User: The target is 3-methyl-2-oxobutanoate hydroxymethyltransferase from Siphonobacter: MKKIVLTSVLGLSIFSVQAQQTEESAIRAVVDRLFEGMAKKDTNLVRSVFHPSARLQSAFVNRQGQPLLLSQSIDAFVKAIGSIPSDTNIEERLTSCEIRVDDRLATAWAFYEFYANKESSHKGVDAFQFYKTDQGWKIIQLSDTRRK

The starting binder is a nanobody: QVQLVESGGGLVQAGGSLRLSCAASGLTFGNYVFAWFRRAPGKEREFVAAISWSDGDLWYADSVKGRFTISRDHAKNTVSLQMNSLRPEDTAVYYCAAIYQAFGTDDTGTSGWFSWGQGTRVTVSA

Predicted complex (target, then binder):
């Protein structure tokens, strides 16, 4: 008896896994370009990884013990990057990054540590959402936590 | 790039008051922490006070609590330091500094950087 059905199912499974890994690699490249743009203070590169509708938020507790959710626009973030003094080194490093993809939506849950002038400043989680545009994956939401 | 210009320094008798002002330019809409630091002759720069630009959260070094008040004025893009009950030990060059809150901490010893003004000298005579 021929096993053509089994071969077709197996071929489809291999193709699906390879397509998923391709999408995850593309999304990781978006994250890497963001951090490259920040480190180089390249405002065009930083802006290019965001969708125009993107939101940035930080969730933390202030010195008075009050929980806060701060929001800012992409324009404000890009301008802040451009205002960092040229002799100041900044770097964000990931300790882990878990990506999930479904159709044209993706998420990343990434543990990070932020360095200023090669000294650890703070750490937390970057929680990303991505949308796949005709021009590729773009960040639509970036929320973080921040702690020492 | 954020640029900061301090003013209001001068000579004052002990027990007197001064108000320092820091004019900021090149700010973006967002969350900055502004701080005052000071450097006395022969000493390292030390933290005085800080304020979050957007939410107004503030904190002081123990040596100035109850005597100094930090404030912000969004309309003028300024941060001020009202210094009351001045002591000779407050004699220093006072620096205004700023950091984008997402890139630094509220802790004065761990962020590793601020954008700095050139400083304004305060002398408190006995």
């Amino acid at each position: 008896m021929k096993k053509i059905v089994l071969t077709s199912v197996l071929g489809l499974s291999i193709f699906s896994v390879q397509a998923q890994q391709t999408e995850e690699s593309a999304i990781r490249a978006v994250v890497d370009r963001l951090f490259e743009g920040m480190a180089k203070k390249d405002t065009n590169l930083v802006r290019s990884v965001f969708h125009p509708s993107a939101r940035l938020q930080s969730a933390f507790v202030n010195r008075q013990g009050q929980p806060l959710l701060l929001s800012q626009s992409i324009d404000a973030f890009v301008k802040a990057i451009g205002s960092i003094p040229s002799d100041t080194n900044i770097e964000e490093r990931l300790t882990s990054c878990e990506i999930r993809v479904d159709d044209r939506l993706a998420t990343a849950w990434a543990f990070y540590e932020f360095y200023a002038n090669k000294e650890s400043s703070h750490k937390g989680v970057d929680a990303f959402q991505f949308y796949k545009t005709d021009q590729g994956w773009k960040i639509i939401q970036l929320s973080d936590t921040r702690r020492k | 790039q954020v640029q900061l210009v301090e003013s209001g320094g001068g000579l004052v008798q002990a027990g007197g008051s001064l108000r320092l002002s820091c004019a900021a330019s090149g700010l973006t809409f967002g969350n900055y922490v502004f701080a005052w630091f000071r450097r006395a002759p022969g000493k390292e720069r030390e933290f005085v006070a800080a304020i979050s630009w957007s939410d107004g959260d503030l904190w002081y070094a123990d040596s100035v609590k109850g005597r100094f008040t930090i404030s912000r004025d969004h309309a003028k893009n300024t941060v001020s330091l009202q210094m009351n009950s001045l002591r000779p030990e407050d004699t220093a060059v006072y620096y205004c500094a700023a950091i984008y809150q997402a890139f630094g901490t509220d802790d004065t010893g761990t962020s590793g950087w601020f954008s700095w003004g050139q400083g304004t000298r305060v002398t408190v005579s006995a």

Where does it sit?

Expert: The structures and binding effects here are computed predictions, not measurements. Numbering is sequential along each chain. The binder's CDR3 loop dominates: Tyr100 and Phe103 cover a target helix around Phe77 and Ala80, while Gln101 reaches target strand residues Leu70 and Arg146. CDR2 meets target Asn62 and Arg63.

User: What does G104W do?

Expert: Gly104 in CDR3 grazes target Arg146. The mutation is predicted to be deleterious. No reliable pose emerges, perhaps because tryptophan needs too much room.

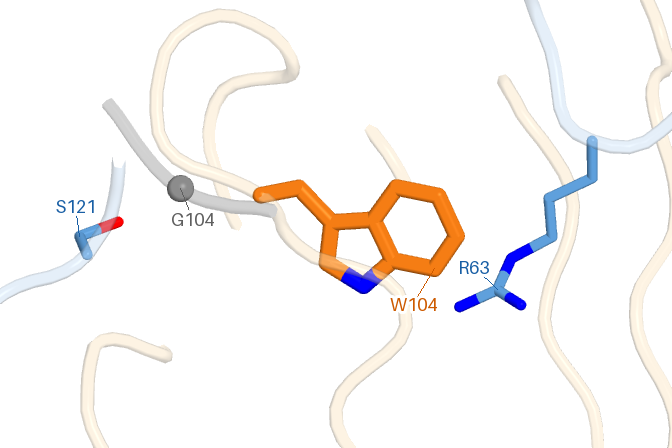
G104W overlaid on the earlier pose near target Arg63 and Ser121, with the old residue gray, the new orange and the target blue. Throughout, dashed lines are the polar contacts of just the one model drawn; the text counts only contacts that most of the models share.

User: And A102F with G109R?

Expert: In CDR3, Ala102 brushes target Arg146 and Gly109 has no steady partner. The pair is predicted to stabilize the complex and becomes the working design. Phe102 packs against target Arg146 and Arg109 forms a salt bridge with target Glu119. The pose shifts, sacrificing some contacts, but added packing and charge pairing plausibly compensate.

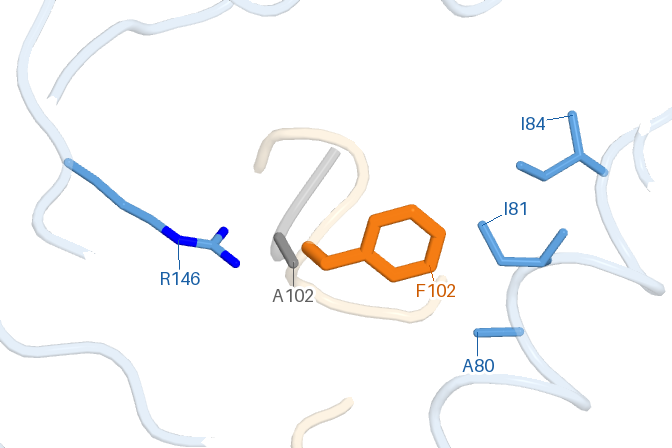
A102F with target Ala80, Ile81, Ile84 and Arg146.

User: What about F29W, F102L and F114S?

Expert: Phe29 in CDR1 skims target Ala76, while binder Phe102 rests on target Arg146 and binder Phe114 on target Ile84 and Pro85. This variant is predicted to be strongly deleterious. Its placement is uncertain, but removing two CDR3 rings may cost packing.

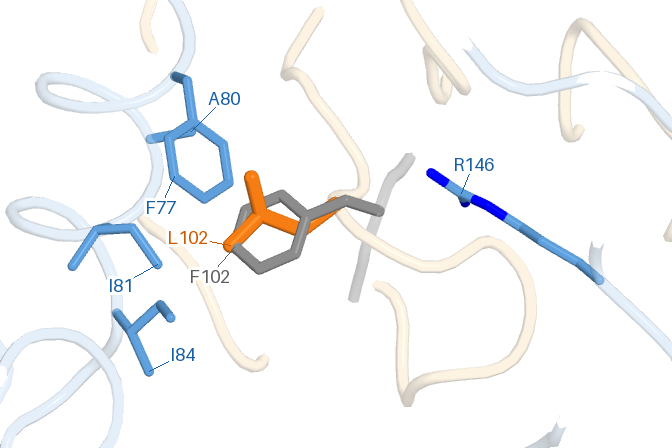
F102L with target Phe77, Ile81, Ile84 and Arg146.

User: How do D57R and Y100V fare?

Expert: Asp57 in CDR2 contacts target Asn62 and Arg63; Tyr100 hydrogen-bonds to target Gln72 and touches Ala80. The mutations are predicted to destabilize the complex greatly, leaving no dependable pose. Arginine might repel target Arg63, and valine lacks tyrosine's hydroxyl and reach.

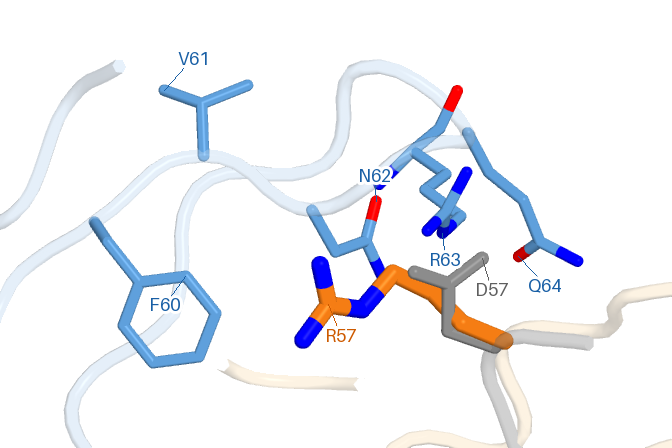
D57R overlaid on the earlier pose near target Asn62, Arg63 and Gln64.

User: And F103K, R109N and S111T?

Expert: Binder Phe103 lies against target Ile84, Ile90 and Phe114, Arg109 pairs with target Glu119, and Ser111 has no regular contact. The predicted effect is deleterious. No pose is convincing, but a charge among hydrophobic residues and a lost salt bridge are plausible costs.

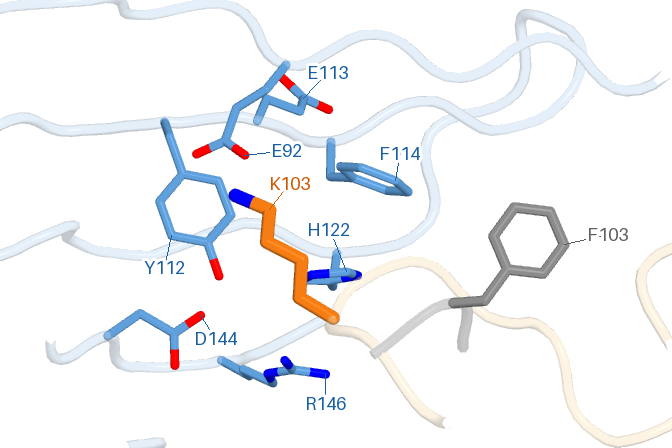
F103K overlaid on the earlier pose near target Glu92, Phe114 and Asp144.

User: What happens with D55H and Y100L?

Expert: Asp55 in CDR2 touches target Leu68, and Tyr100 still meets target Gln72 and Ala80. Strong destabilization is predicted, with no clear pose. Leucine cannot make tyrosine's side-chain hydrogen bond, though either mutation could be responsible.

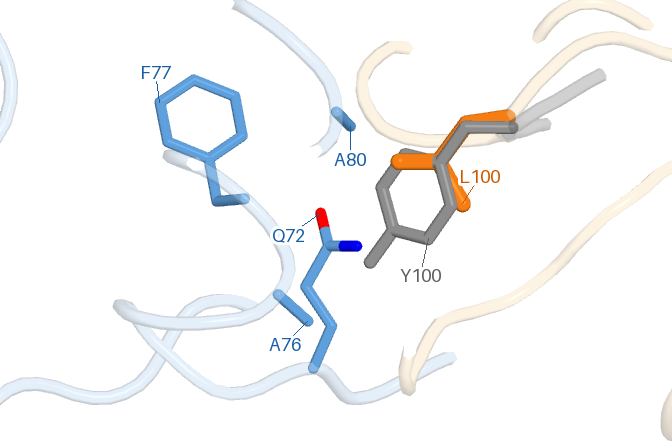
Y100L with target Gln72, Ala76, Phe77 and Ala80.

User: What about G30N with T105D?

Expert: Gly30 in CDR1 grazes target Gln72 and Ala76; Thr105 in CDR3 grazes target Arg63. The pair is predicted to be beneficial and is carried forward. Asn30 has no steady partner, and Asp105 only brushes target Arg63, Arg146 and Lys148. The gain may be indirect, as binder Tyr100 picks up target Phe77 and binder Asp106 picks up target Arg63.

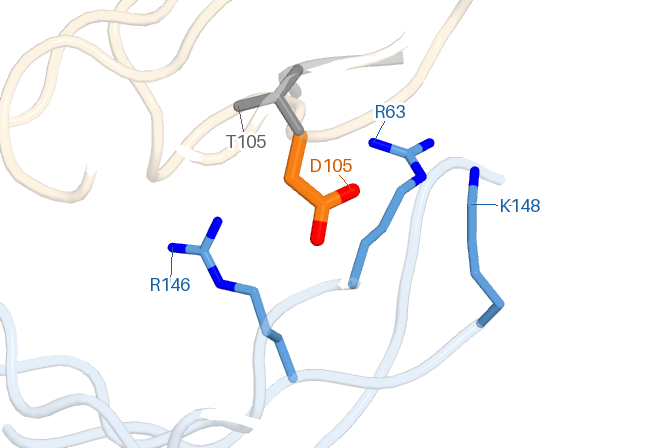
T105D with target Arg63, Arg146 and Lys148.

User: And N30G alone?

Expert: Binder Asn30 makes no lasting target contact. Reverting it is predicted to be strongly deleterious. Glycine makes none either, so contacts do not explain this; its flexibility may unsettle CDR1.

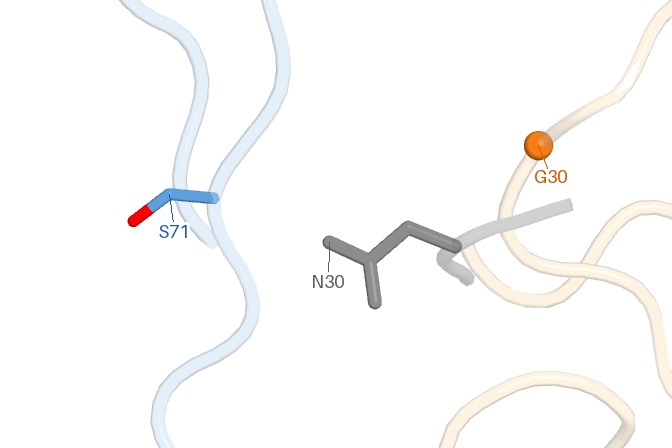
N30G with target Ser71.

User: How about Y32H and Y100W?

Expert: Tyr32 in CDR1 skims target Ala80 and Ser83; Tyr100 contacts target Gln72, Phe77 and Ala80. The variant is predicted to destabilize the complex. Trp100 keeps the packing but loses the hydrogen bond to target Gln72, and His32 has no steady contact. Either loss could matter.

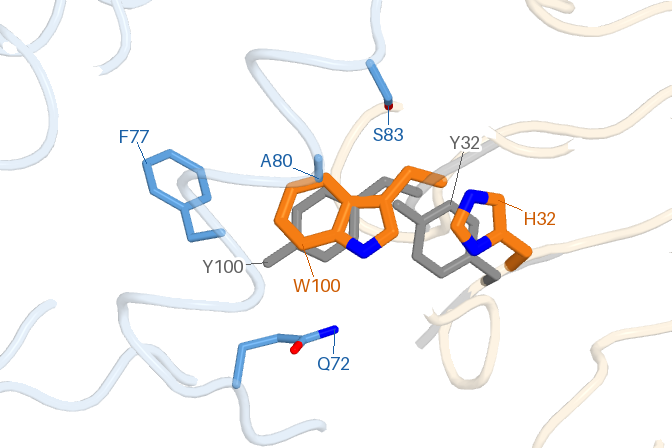
Y100W and Y32H with target Gln72, Phe77, Ala80 and Ser83.

User: What do D55G and Q101P do?

Expert: Binder Asp55 touches target Leu68 and now hydrogen-bonds to Asn62. Binder Gln101 lies on target Leu70 and makes a backbone hydrogen bond to Arg146. The prediction is strongly deleterious, with no trustworthy pose. Proline may distort that backbone, while glycine removes the aspartate's side chain.

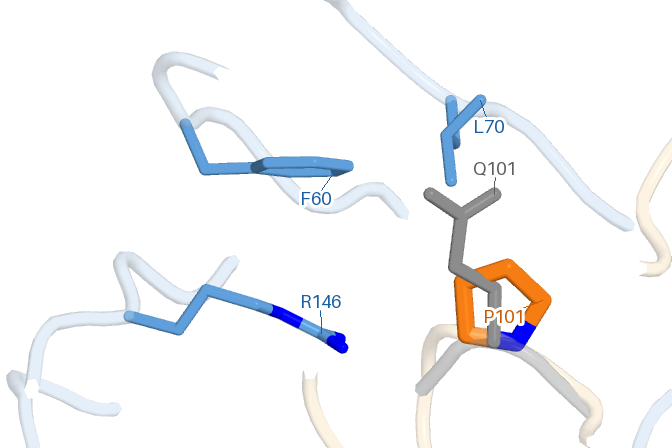
Q101P with target Phe60, Leu70 and Arg146.

User: And L27F?

Expert: Leu27 in CDR1 just reaches target Lys79. The mutation is predicted to stabilize the complex and joins the working design. Phe27 packs against target Lys79 and Ser83, probably covering the helix better. Elsewhere, binder Asp105 gains a salt bridge to target Arg146 and a backbone hydrogen bond to Arg63.

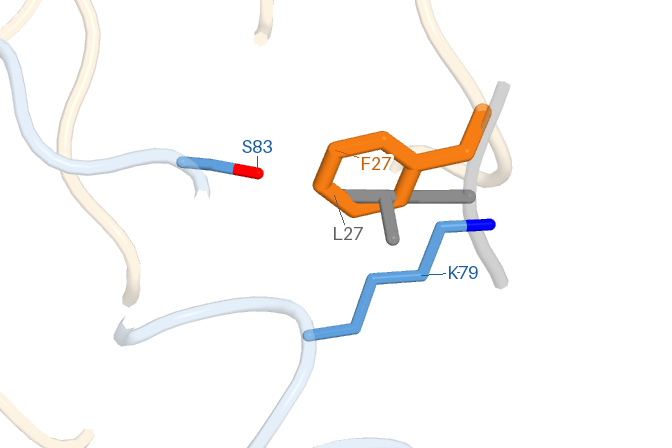
L27F with target Lys79 and Ser83.

User: What about Q101M with S111K?

Expert: Binder Gln101 holds target Leu70 and Arg146, and Ser111 now hydrogen-bonds to target Asn117 and Glu119. A large destabilization is predicted. Met101 keeps its partners and adds target Phe60, while Lys111 trades its hydrogen bonds for a salt bridge to target Glu119. That trade may be costly, as may the loss of both new bonds from binder Asp105.

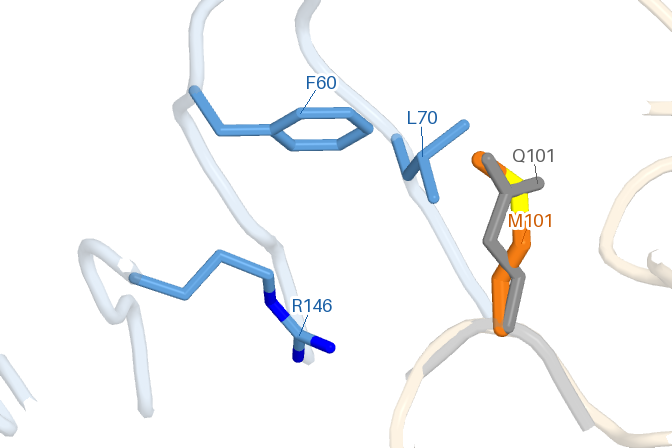
Q101M with target Phe60, Leu70 and Arg146.

User: And N30G together with D105T?

Expert: Binder Asn30 still lacks a partner, while Asp105 bonds to target Arg63 and Arg146. The pair is predicted to be strongly deleterious. Thr105 only grazes target Lys148, but since N30G is unfavorable alone, the lost salt bridge need not be the cause.

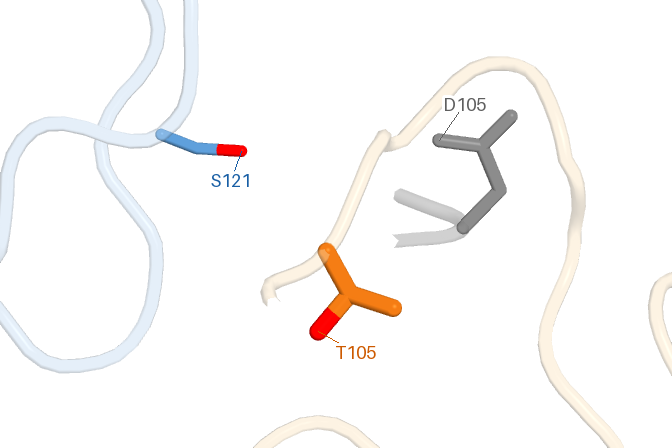
D105T near target Ser121, with the old binder overlaid on the new pose.

User: How do F27L, D105T and T110P fare?

Expert: Binder Phe27 rests on target Lys79 and Ser83, Asp105 has those same bonds, and Thr110 in CDR3 has no steady contact. The combination is predicted to be beneficial and becomes the working design. Leu27 and Pro110 have no regular partners and Thr105 makes only glancing contacts, though binder Asn31 gains a hydrogen bond to target Gln72. Proline may stiffen CDR3 favorably, but no variant isolates it.

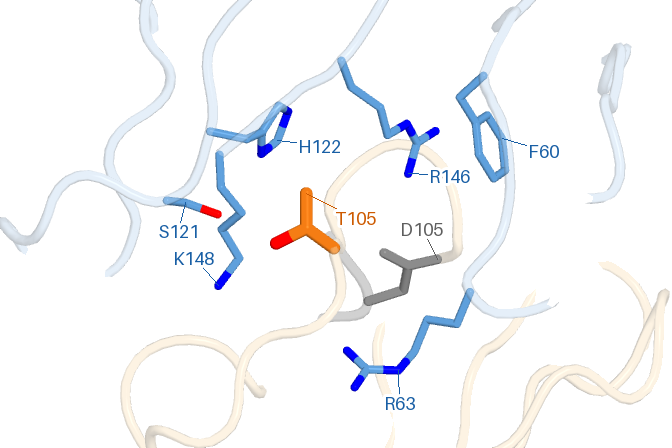
D105T with target Ser121, His122, Arg146 and Lys148.

User: What about Y32P and F114Y?

Expert: Binder Tyr32 brushes target Ala80 and Ser83; binder Phe114 nestles among target Ile84, Thr88, Ile90 and Ala116. This is predicted to destabilize the complex greatly. Tyr114 keeps only target Ile84 and Thr88, Pro32 lacks steady contacts, and binder Asn31 loses its hydrogen bond. The hydroxyl may suit this hydrophobic patch poorly, or proline may bend CDR1.

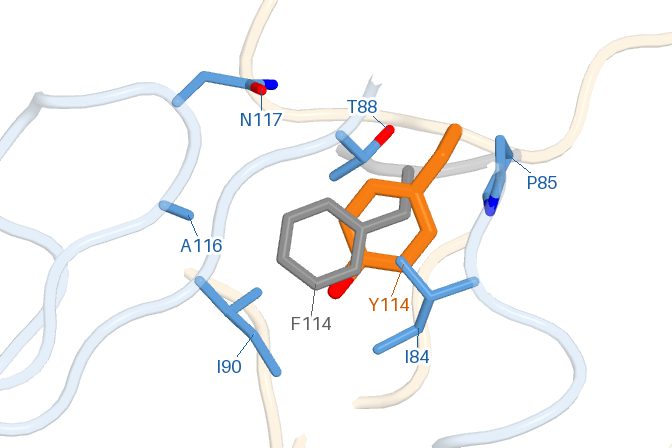
F114Y with target Ile84, Thr88, Ile90 and Ala116.

User: And F103V with R109Y?

Expert: Binder Phe103 contacts target Phe77, Ala80, Ile81, Ile84 and Phe114. Binder Arg109 bonds to target Glu119 and the Ser120 backbone, though close to the positive Lys148. The variant is predicted to be strongly deleterious. No reliable pose results; valine probably underfills the patch, and tyrosine cannot form the salt bridge.

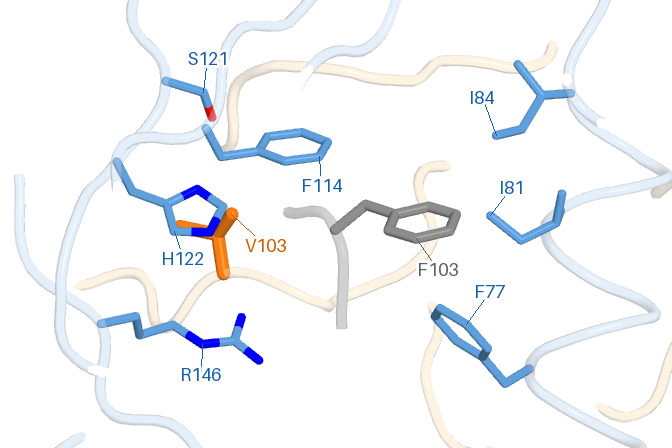
F103V overlaid on the earlier pose near target Phe77, Ile81, Ile84 and Phe114.

User: What do F102A and R109G do?

Expert: Binder Phe102 now lies across target Leu56 to Ser58 and Leu70 to Gln72, and Arg109 still pairs with target Glu119. Reverting both is predicted to be deleterious. Ala102 makes just a backbone hydrogen bond to target His122 and Gly109 has no steady partner, so lost packing and charge pairing are the likely costs.

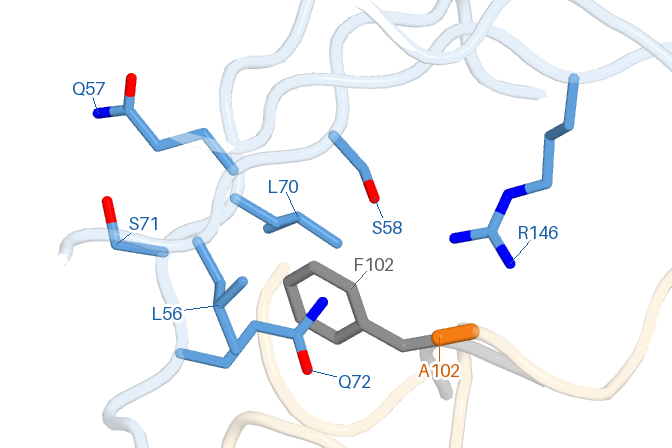
F102A with target Leu56, Ser58, Leu70 and Gln72.

User: Which design ranks best overall?

Expert: The working design carrying G30N, A102F, G109R and T110P, which together are predicted to stabilize the complex greatly over the start. Its sequence is: QVQLVESGGGLVQAGGSLRLSCAASGLTFNNYVFAWFRRAPGKEREFVAAISWSDGDLWYADSVKGRFTISRDHAKNTVSLQMNSLRPEDTAVYYCAAIYQFFGTDDTRPSGWFSWGQGTRVTVSA

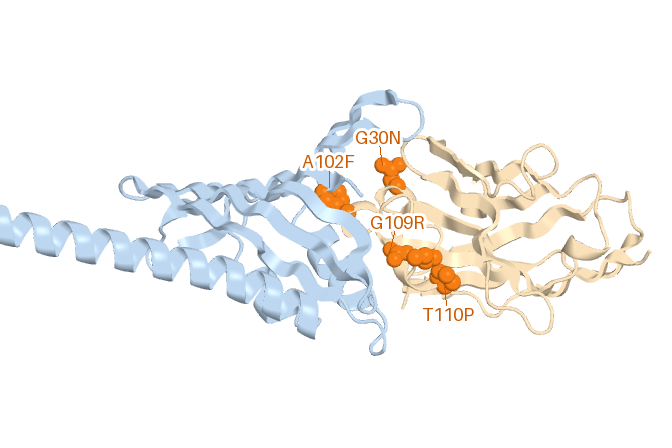
The final complex, with the target pale blue, the binder pale orange and side chains that differ from the start as orange spheres.

User: What does this target want from a binder?

Expert: The predictions favor an aromatic CDR3: Tyr100 for helix packing and a hydrogen bond to target Gln72, Phe102 across the strands, and binder Phe103 and Phe114 on the hydrophobic surface around target Ile84. Around this core, they favor backbone bonds from Gln101 and Gly104 to target Arg146, positive Arg109 and small polar Ser111 at target Glu119, and acidic Asp57 and Asp106 by target Arg63. Binder Asn30 is preferred despite lacking a steady contact.

The clearest things to avoid in the binder are glycine at 30 and tryptophan at 104. Variants replacing the core aromatics or Gln101 are also predicted to be deleterious, though each includes other mutations.